User: How can a nanobody grip a site where acidic side chains lie right beside greasy ones? My target is the PqqA binding protein of Pseudomonas fluorescens.

Target: MSFDRSRIPTWRQGYRYQYEPAQKGHVLLYPEGMIKLNDSAALIGGLIDGERDVAAIIAELDKQFPGVPELGEDIEQFMEVARAEHWITLA

Starting nanobody: QLQLVESGGGLVQAGGSMRLSCAASGFGNARPIGWHRQAPGKQRELVAKIVYGKTYYDDSVKGRFTISRDNTKNTVYLQMNSLKVEDTAVYYCAADTNVYRADDTYWGQGTQVTVSS

Predicted starting complex, target first:
């Protein structure tokens, strides 16, 4: 079954996406700790606003990084993992 | 099988040039990959990276180092020009194994670069 790109990701309550200077990178902060995001996750996570759907996130990153094969698949994989790990909801 | 193998390090005079190679296998196309270095007694630091085709450089190497990727050979290069003694370090290739966590970064074994005055 293909991924439904019309779904809208939102960070779950208690999770905060932010740049952390001490880590020189982006993190997710939550009540029990911190998750360090890699470069791919930081780019995708920075576009999660609870308003745009996955298709719009893919379109935005395609504009920033034209000609990157598999970018849409990487974004879908991020959304599936983030949902399964309870970082986001997908509406 | 994930594999990152660095090569090309060695001894070079200050002002000289050197090219490092990182042979990558088992990684997806265009996933972030880059070079880090660790000088004696210092923490490992980012030198340069390619993130989905876009390049980023530490300020200390801008204009002197160039990172590039040849997907037909699954190889990432670091061209180092105008080398300085302070560039002396073990240089590591590093790549994202996934699209979510930094703690899953895959590291190569490293290659020594020594710049003599």

Model: It must cover nonpolar surface without stranding charges away from water or a partner. All structures and outcomes here are computed, with no nanobody made or measured. Numbering runs sequentially along each chain, not by an antibody scheme. Each step makes substitutions in the binder and is compared with the baseline, the best design so far.

User: What does K49H do?

Model: K49, in CDR2, rests against target D39 and forms a salt bridge with it. Histidine comes out behind in the prediction. No reliable pose emerges, but a shorter, mostly neutral side chain probably cannot keep that charge pair.

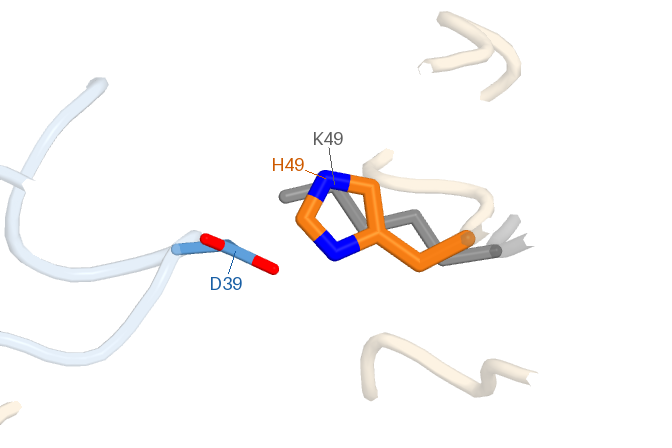
K49H beside target D39, with the old side chain gray, the new one orange and target residues blue. Only one of the repeated predictions is pictured each time, with dashes for its possible hydrogen bonds; the text follows the consensus of the predictions, so the two can differ.

User: And V51E?

Model: V51, also in CDR2, touches target D39 and L43. The prediction puts this variant behind. Its placement is uncertain, though repulsion between glutamate and target D39 is a plausible cause.

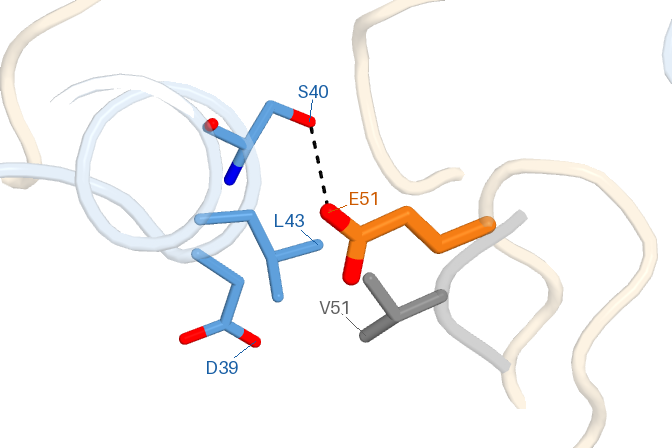
V51E with target D39, S40 and L43.

User: What about Y52H next door?

Model: Y52 hydrogen-bonds to target S40 and D74 and nestles against S40, L43, F65, V68 and L71. Histidine comes out level. It keeps the bond to target S40 and touches L43, L71 and D74, so a smaller polar ring may suffice. The baseline keeps tyrosine.

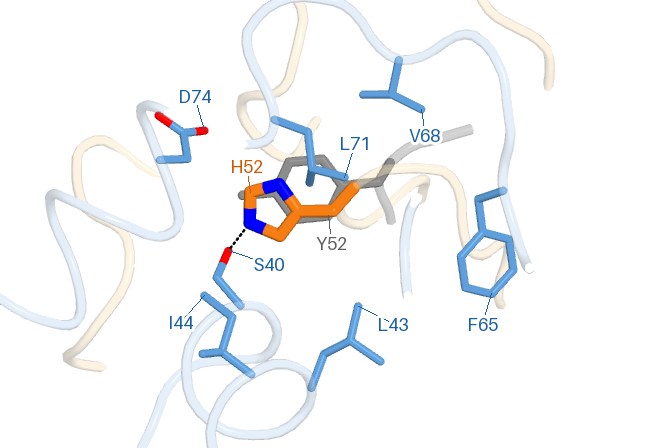
Y52H among target S40, L43, F65, V68, L71 and D74.

User: How does Y56V fare?

Model: Y56, in CDR2, has no steady target contact. The prediction is about even. Valine finds no partner either, suggesting that this side chain contributes little here.

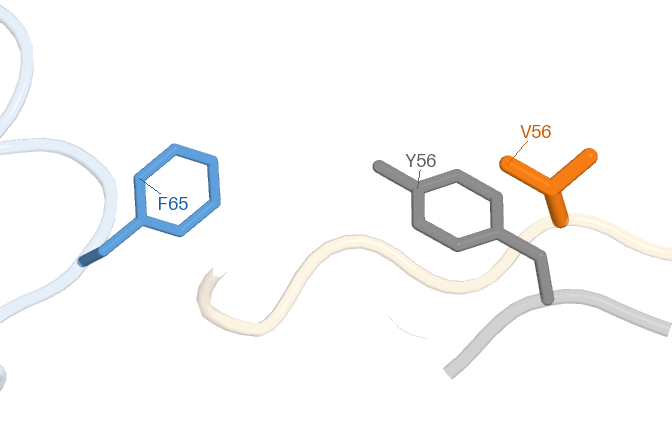
Y56V with target F65.

User: And A102Y, in CDR3?

Model: A102 shares a backbone-to-backbone hydrogen bond with target K36 and touches K36 and N38. Tyrosine ties with the baseline. It makes the same contacts, so the ring apparently adds little.

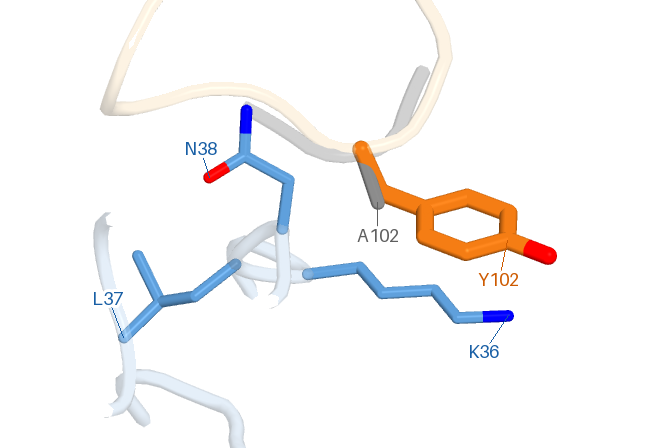
A102Y with target K36, L37 and N38.

User: What happens with R101H?

Model: R101 has a backbone hydrogen bond to target N38. The predicted standing hardly moves. Histidine retains the bond and touches target W87, consistent with a contact that does not need arginine's side chain.

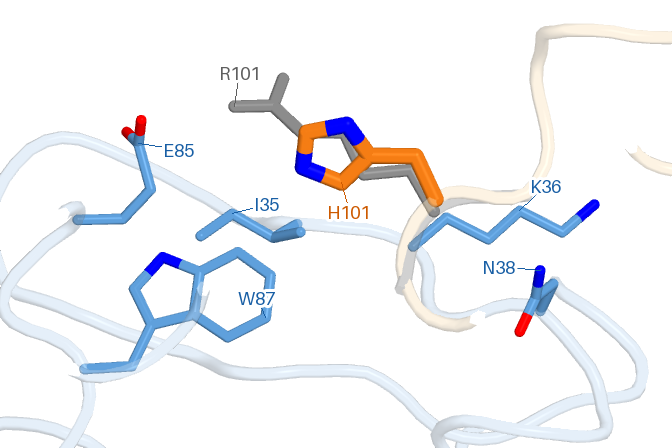
R101H with target N38, E85 and W87.

User: What about Y52R?

Model: Y52 links target S40 and D74 to the hydrophobic patch around L43. Arginine falls behind in the prediction, with no dependable pose. A flexible, charged chain probably suits that patch less well than a tyrosine or histidine ring.

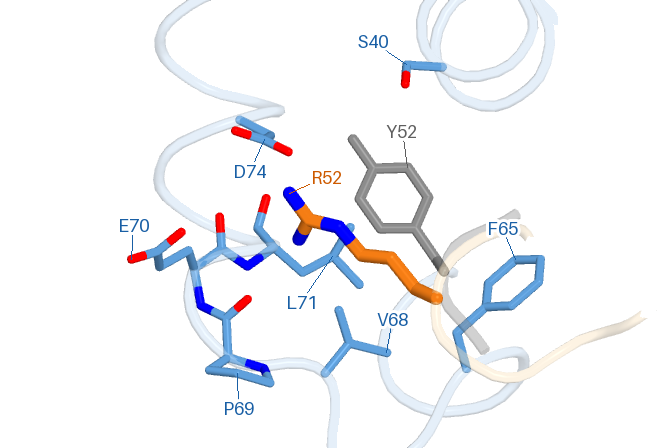
Y52R laid onto the earlier design's pose, with target S40, F65, V68, L71 and D74.

User: And Y100L together with R101D?

Model: Y100 leans on target V81 and W87, while R101 bonds to N38. The pair comes out level. L100 touches target F78, V81 and W87 and adds a backbone bond with N38, while D101 touches target I35. Binder N98 loses a hydrogen bond to target N38, so gains and losses may cancel.

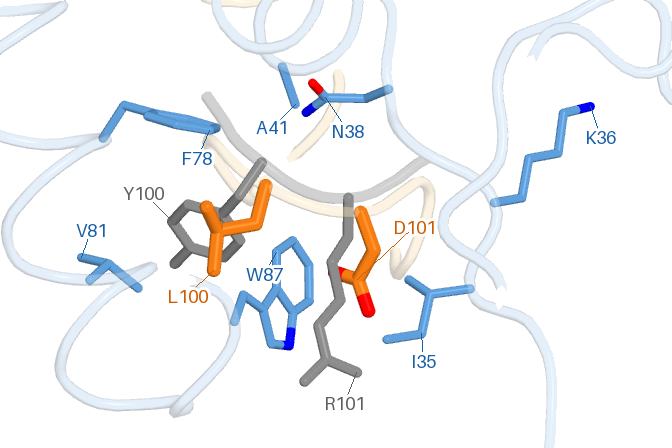
Y100L and R101D with target I35, N38, F78, V81 and W87.

User: What does K54Q do?

Model: K54, in CDR2, lies against target F65. Glutamine is neither ahead nor behind. It preserves that contact, which presumably needs no charge.

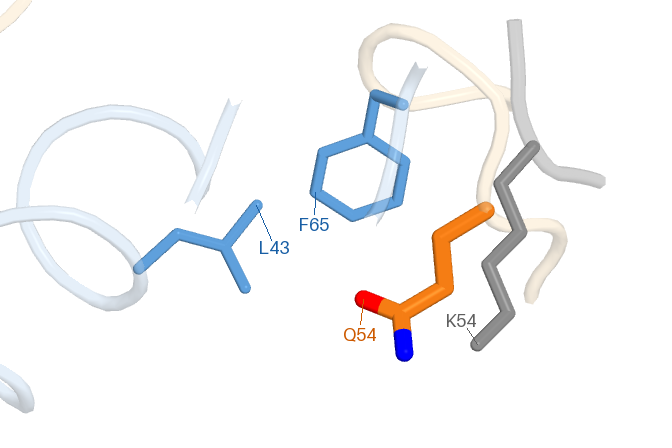
K54Q with target L43 and F65.

User: How about K49Y with R101N?

Model: K49 pairs with target D39, and R101 bonds to target N38. This step comes out behind in the prediction and lacks a trustworthy pose. Losing the salt bridge would fit the K49H result, although neither substitution is isolated here.

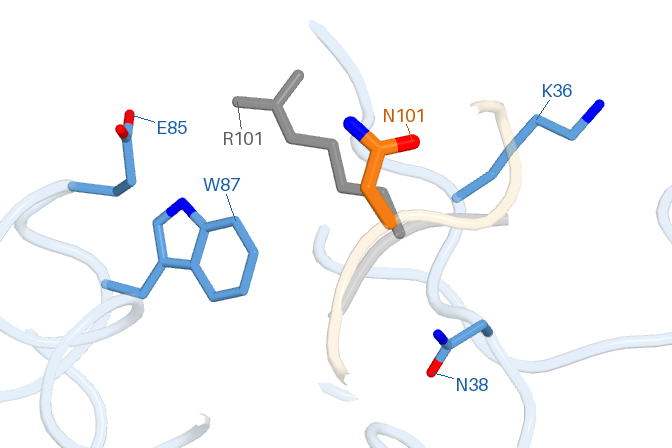
R101N with target K36, N38, E85 and W87.

User: And V51R?

Model: V51 sits against target D39 and L43. Arginine lands far behind, and the complex cannot be placed reliably. Since both charges fare poorly here, the position probably prefers something compact and uncharged.

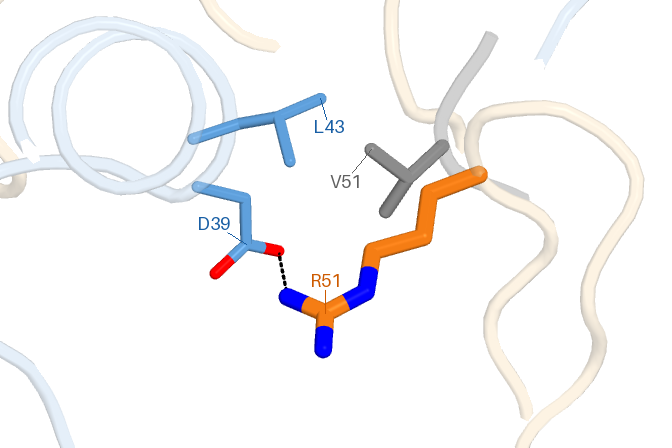
V51R with target D39 and L43.

User: What about Y52N plus D96H?

Model: Y52 covers the hydrophobic patch and bonds to target S40 and D74. D96, in CDR3, touches target N38, close to the like charge of D39. The prediction leaves the pair far behind, without a settled pose. Losing the ring may outweigh any relief of repulsion, but the two effects cannot be separated.

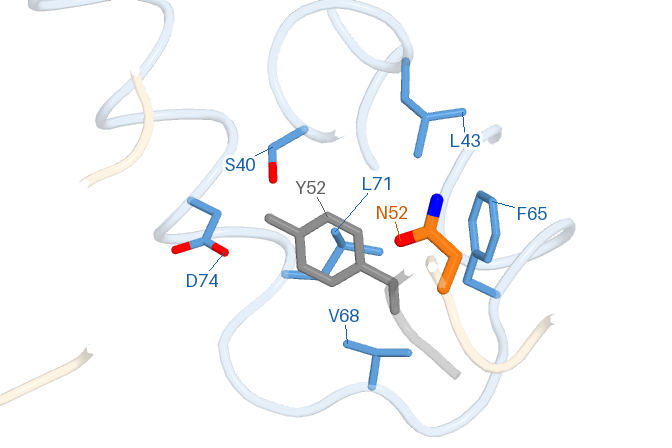
Y52N laid onto the earlier design's pose, with target S40, L43, F65, V68, L71 and D74.

User: What happens with N29R?

Model: N29, in CDR1, only grazes target E70. Arginine comes out ahead in the prediction, and this variant replaces the starting design as the baseline. R29 lies along target E70 and forms a salt bridge with E73, so its reach and charge likely suit this acidic stretch. Contacts shift elsewhere too, with binder Y52 losing its bond to target S40.

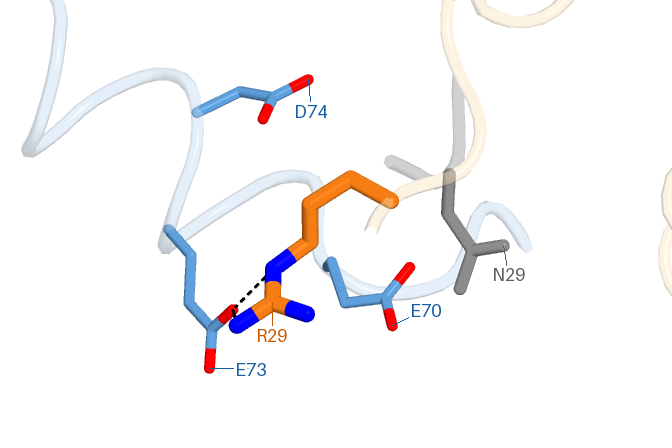
N29R, with the old binder laid onto the new pose, beside target E70, E73 and D74.

User: And K49R?

Model: K49 still forms its salt bridge with target D39. Arginine comes out even, so lysine stays. R49 keeps the bridge and rests against that aspartate, supporting the idea that positive charge is what counts here.

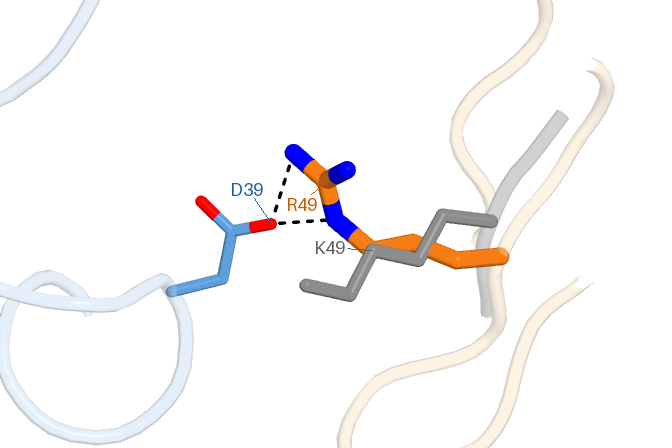
K49R with target D39.

User: How does V51E with Y100H fare?

Model: V51 now touches target D39, S40 and L43, and Y100 touches target F78, V81 and W87. The combination drops far behind in the prediction, with no clear pose. V51E already trailed alone, and a more polar ring against hydrophobic residues may add to the cost.

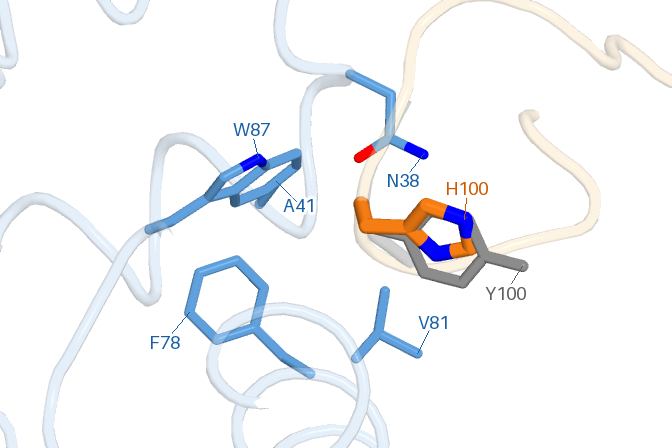
Y100H with target N38, F78, V81 and W87.

User: What about P32T with R101N?

Model: P32, in CDR1, just brushes target S40. R101 now has a salt bridge to target E85 and contact with W87, besides its bond to N38. This pair comes out far ahead in the prediction, and both join the baseline. T32 skims target D39, and N101 keeps only the backbone bond. Binder Y52 regains its bond to target S40, and binder R31 and K49 settle against target D74 and D39 respectively, while binder V51 and Y56 lose contacts. Replacing proline might let CDR1 adjust, but neither substitution can be credited alone.

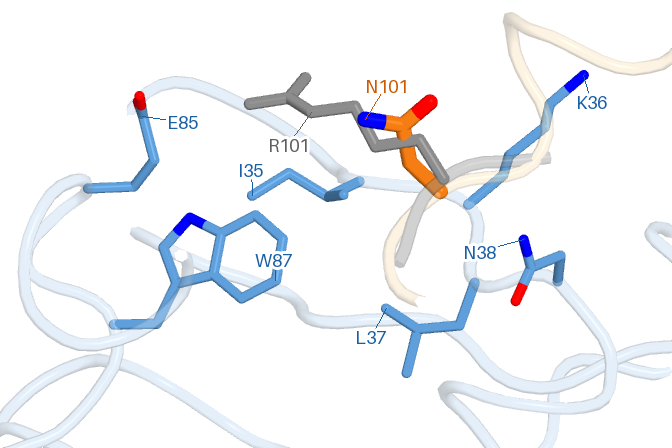
R101N with target I35, K36, L37, N38, E85 and W87.

User: And A30I?

Model: A30, in CDR1, has no lasting target contact in this baseline. Isoleucine moves ahead in the prediction and is carried forward, though it has no steady partner either. Binder Y100 gains a backbone bond with target N38 as binder N101 loses its own, and binder R29 loses a salt bridge with target E70. These contacts do not clearly explain the gain.

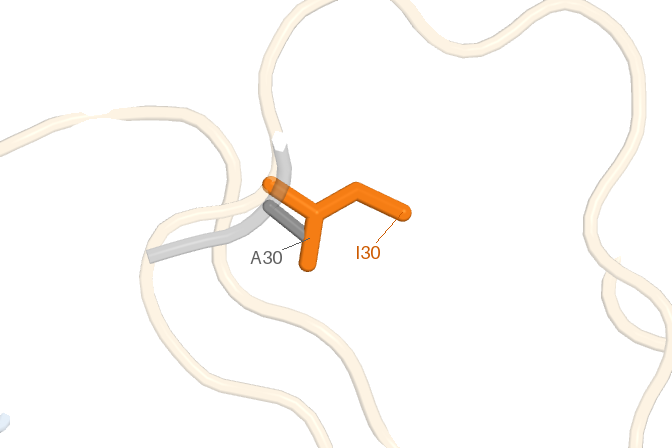
A30I, with no target residue close enough to be drawn.

User: What does A102F do?

Model: A102 still bonds to the backbone of target K36 and touches K36 and N38. Phenylalanine comes out far behind in the prediction. It keeps the target K36 contacts but loses N38, while binder Y52 and Y100 lose their bonds to target S40 and N38 respectively. Tyrosine was tolerated in the starting design, so bulk alone is no explanation. The altered loops or the missing hydroxyl may matter.

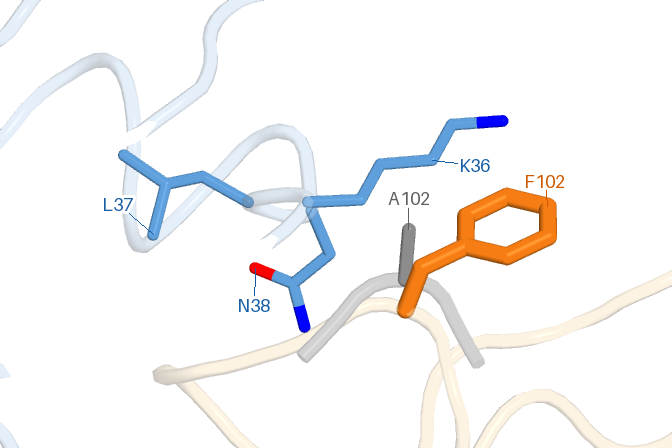
A102F with target K36, L37 and N38.

User: Which design is best overall?

Model: The one carrying N29R, A30I, P32T and R101N comes out far ahead of the start in the prediction, with a confidently modelled interface.

Final nanobody: QLQLVESGGGLVQAGGSMRLSCAASGFGRIRTIGWHRQAPGKQRELVAKIVYGKTYYDDSVKGRFTISRDNTKNTVYLQMNSLKVEDTAVYYCAADTNVYNADDTYWGQGTQVTVSS

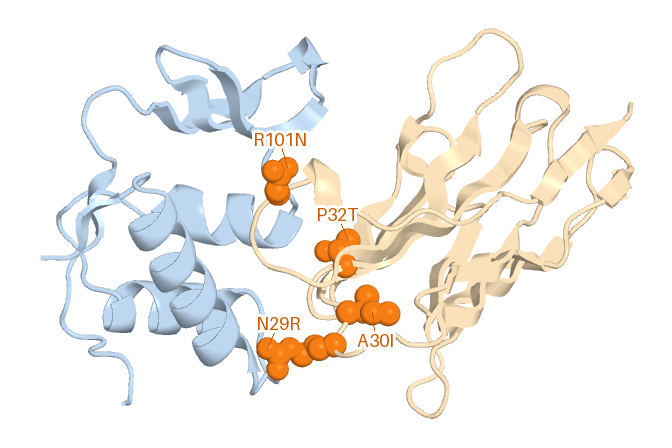
The final complex, with the target pale blue, the binder pale orange and side chains that differ from the start as orange spheres.

User: So what does this target want from a binder?

Model: The predictions favor positive charges facing its acids: binder R29 near target E70, E73 and D74, binder R31 at target D74, and lysine or arginine at binder position 49 for target D39. They favor a compact, uncharged residue at binder position 51 and a polar ring at 52, where tyrosine combines hydrogen bonds with hydrophobic cover.

In CDR3, V99 and Y100 cover target F78, V81 and W87, while binder N98, Y100 and A102 hydrogen-bond to target N38 or K36, largely through the backbone. Binder R31, N98 and V99 are never varied, so their roles rest on modelled contacts alone. Binder I30 and the pairing of T32 with N101 are also favored, for less certain reasons.

On the binder, the predictions argue against removing the positive charge at 49, putting either charge at 51, giving up the ring at 52, or placing phenylalanine at 102 in the final design.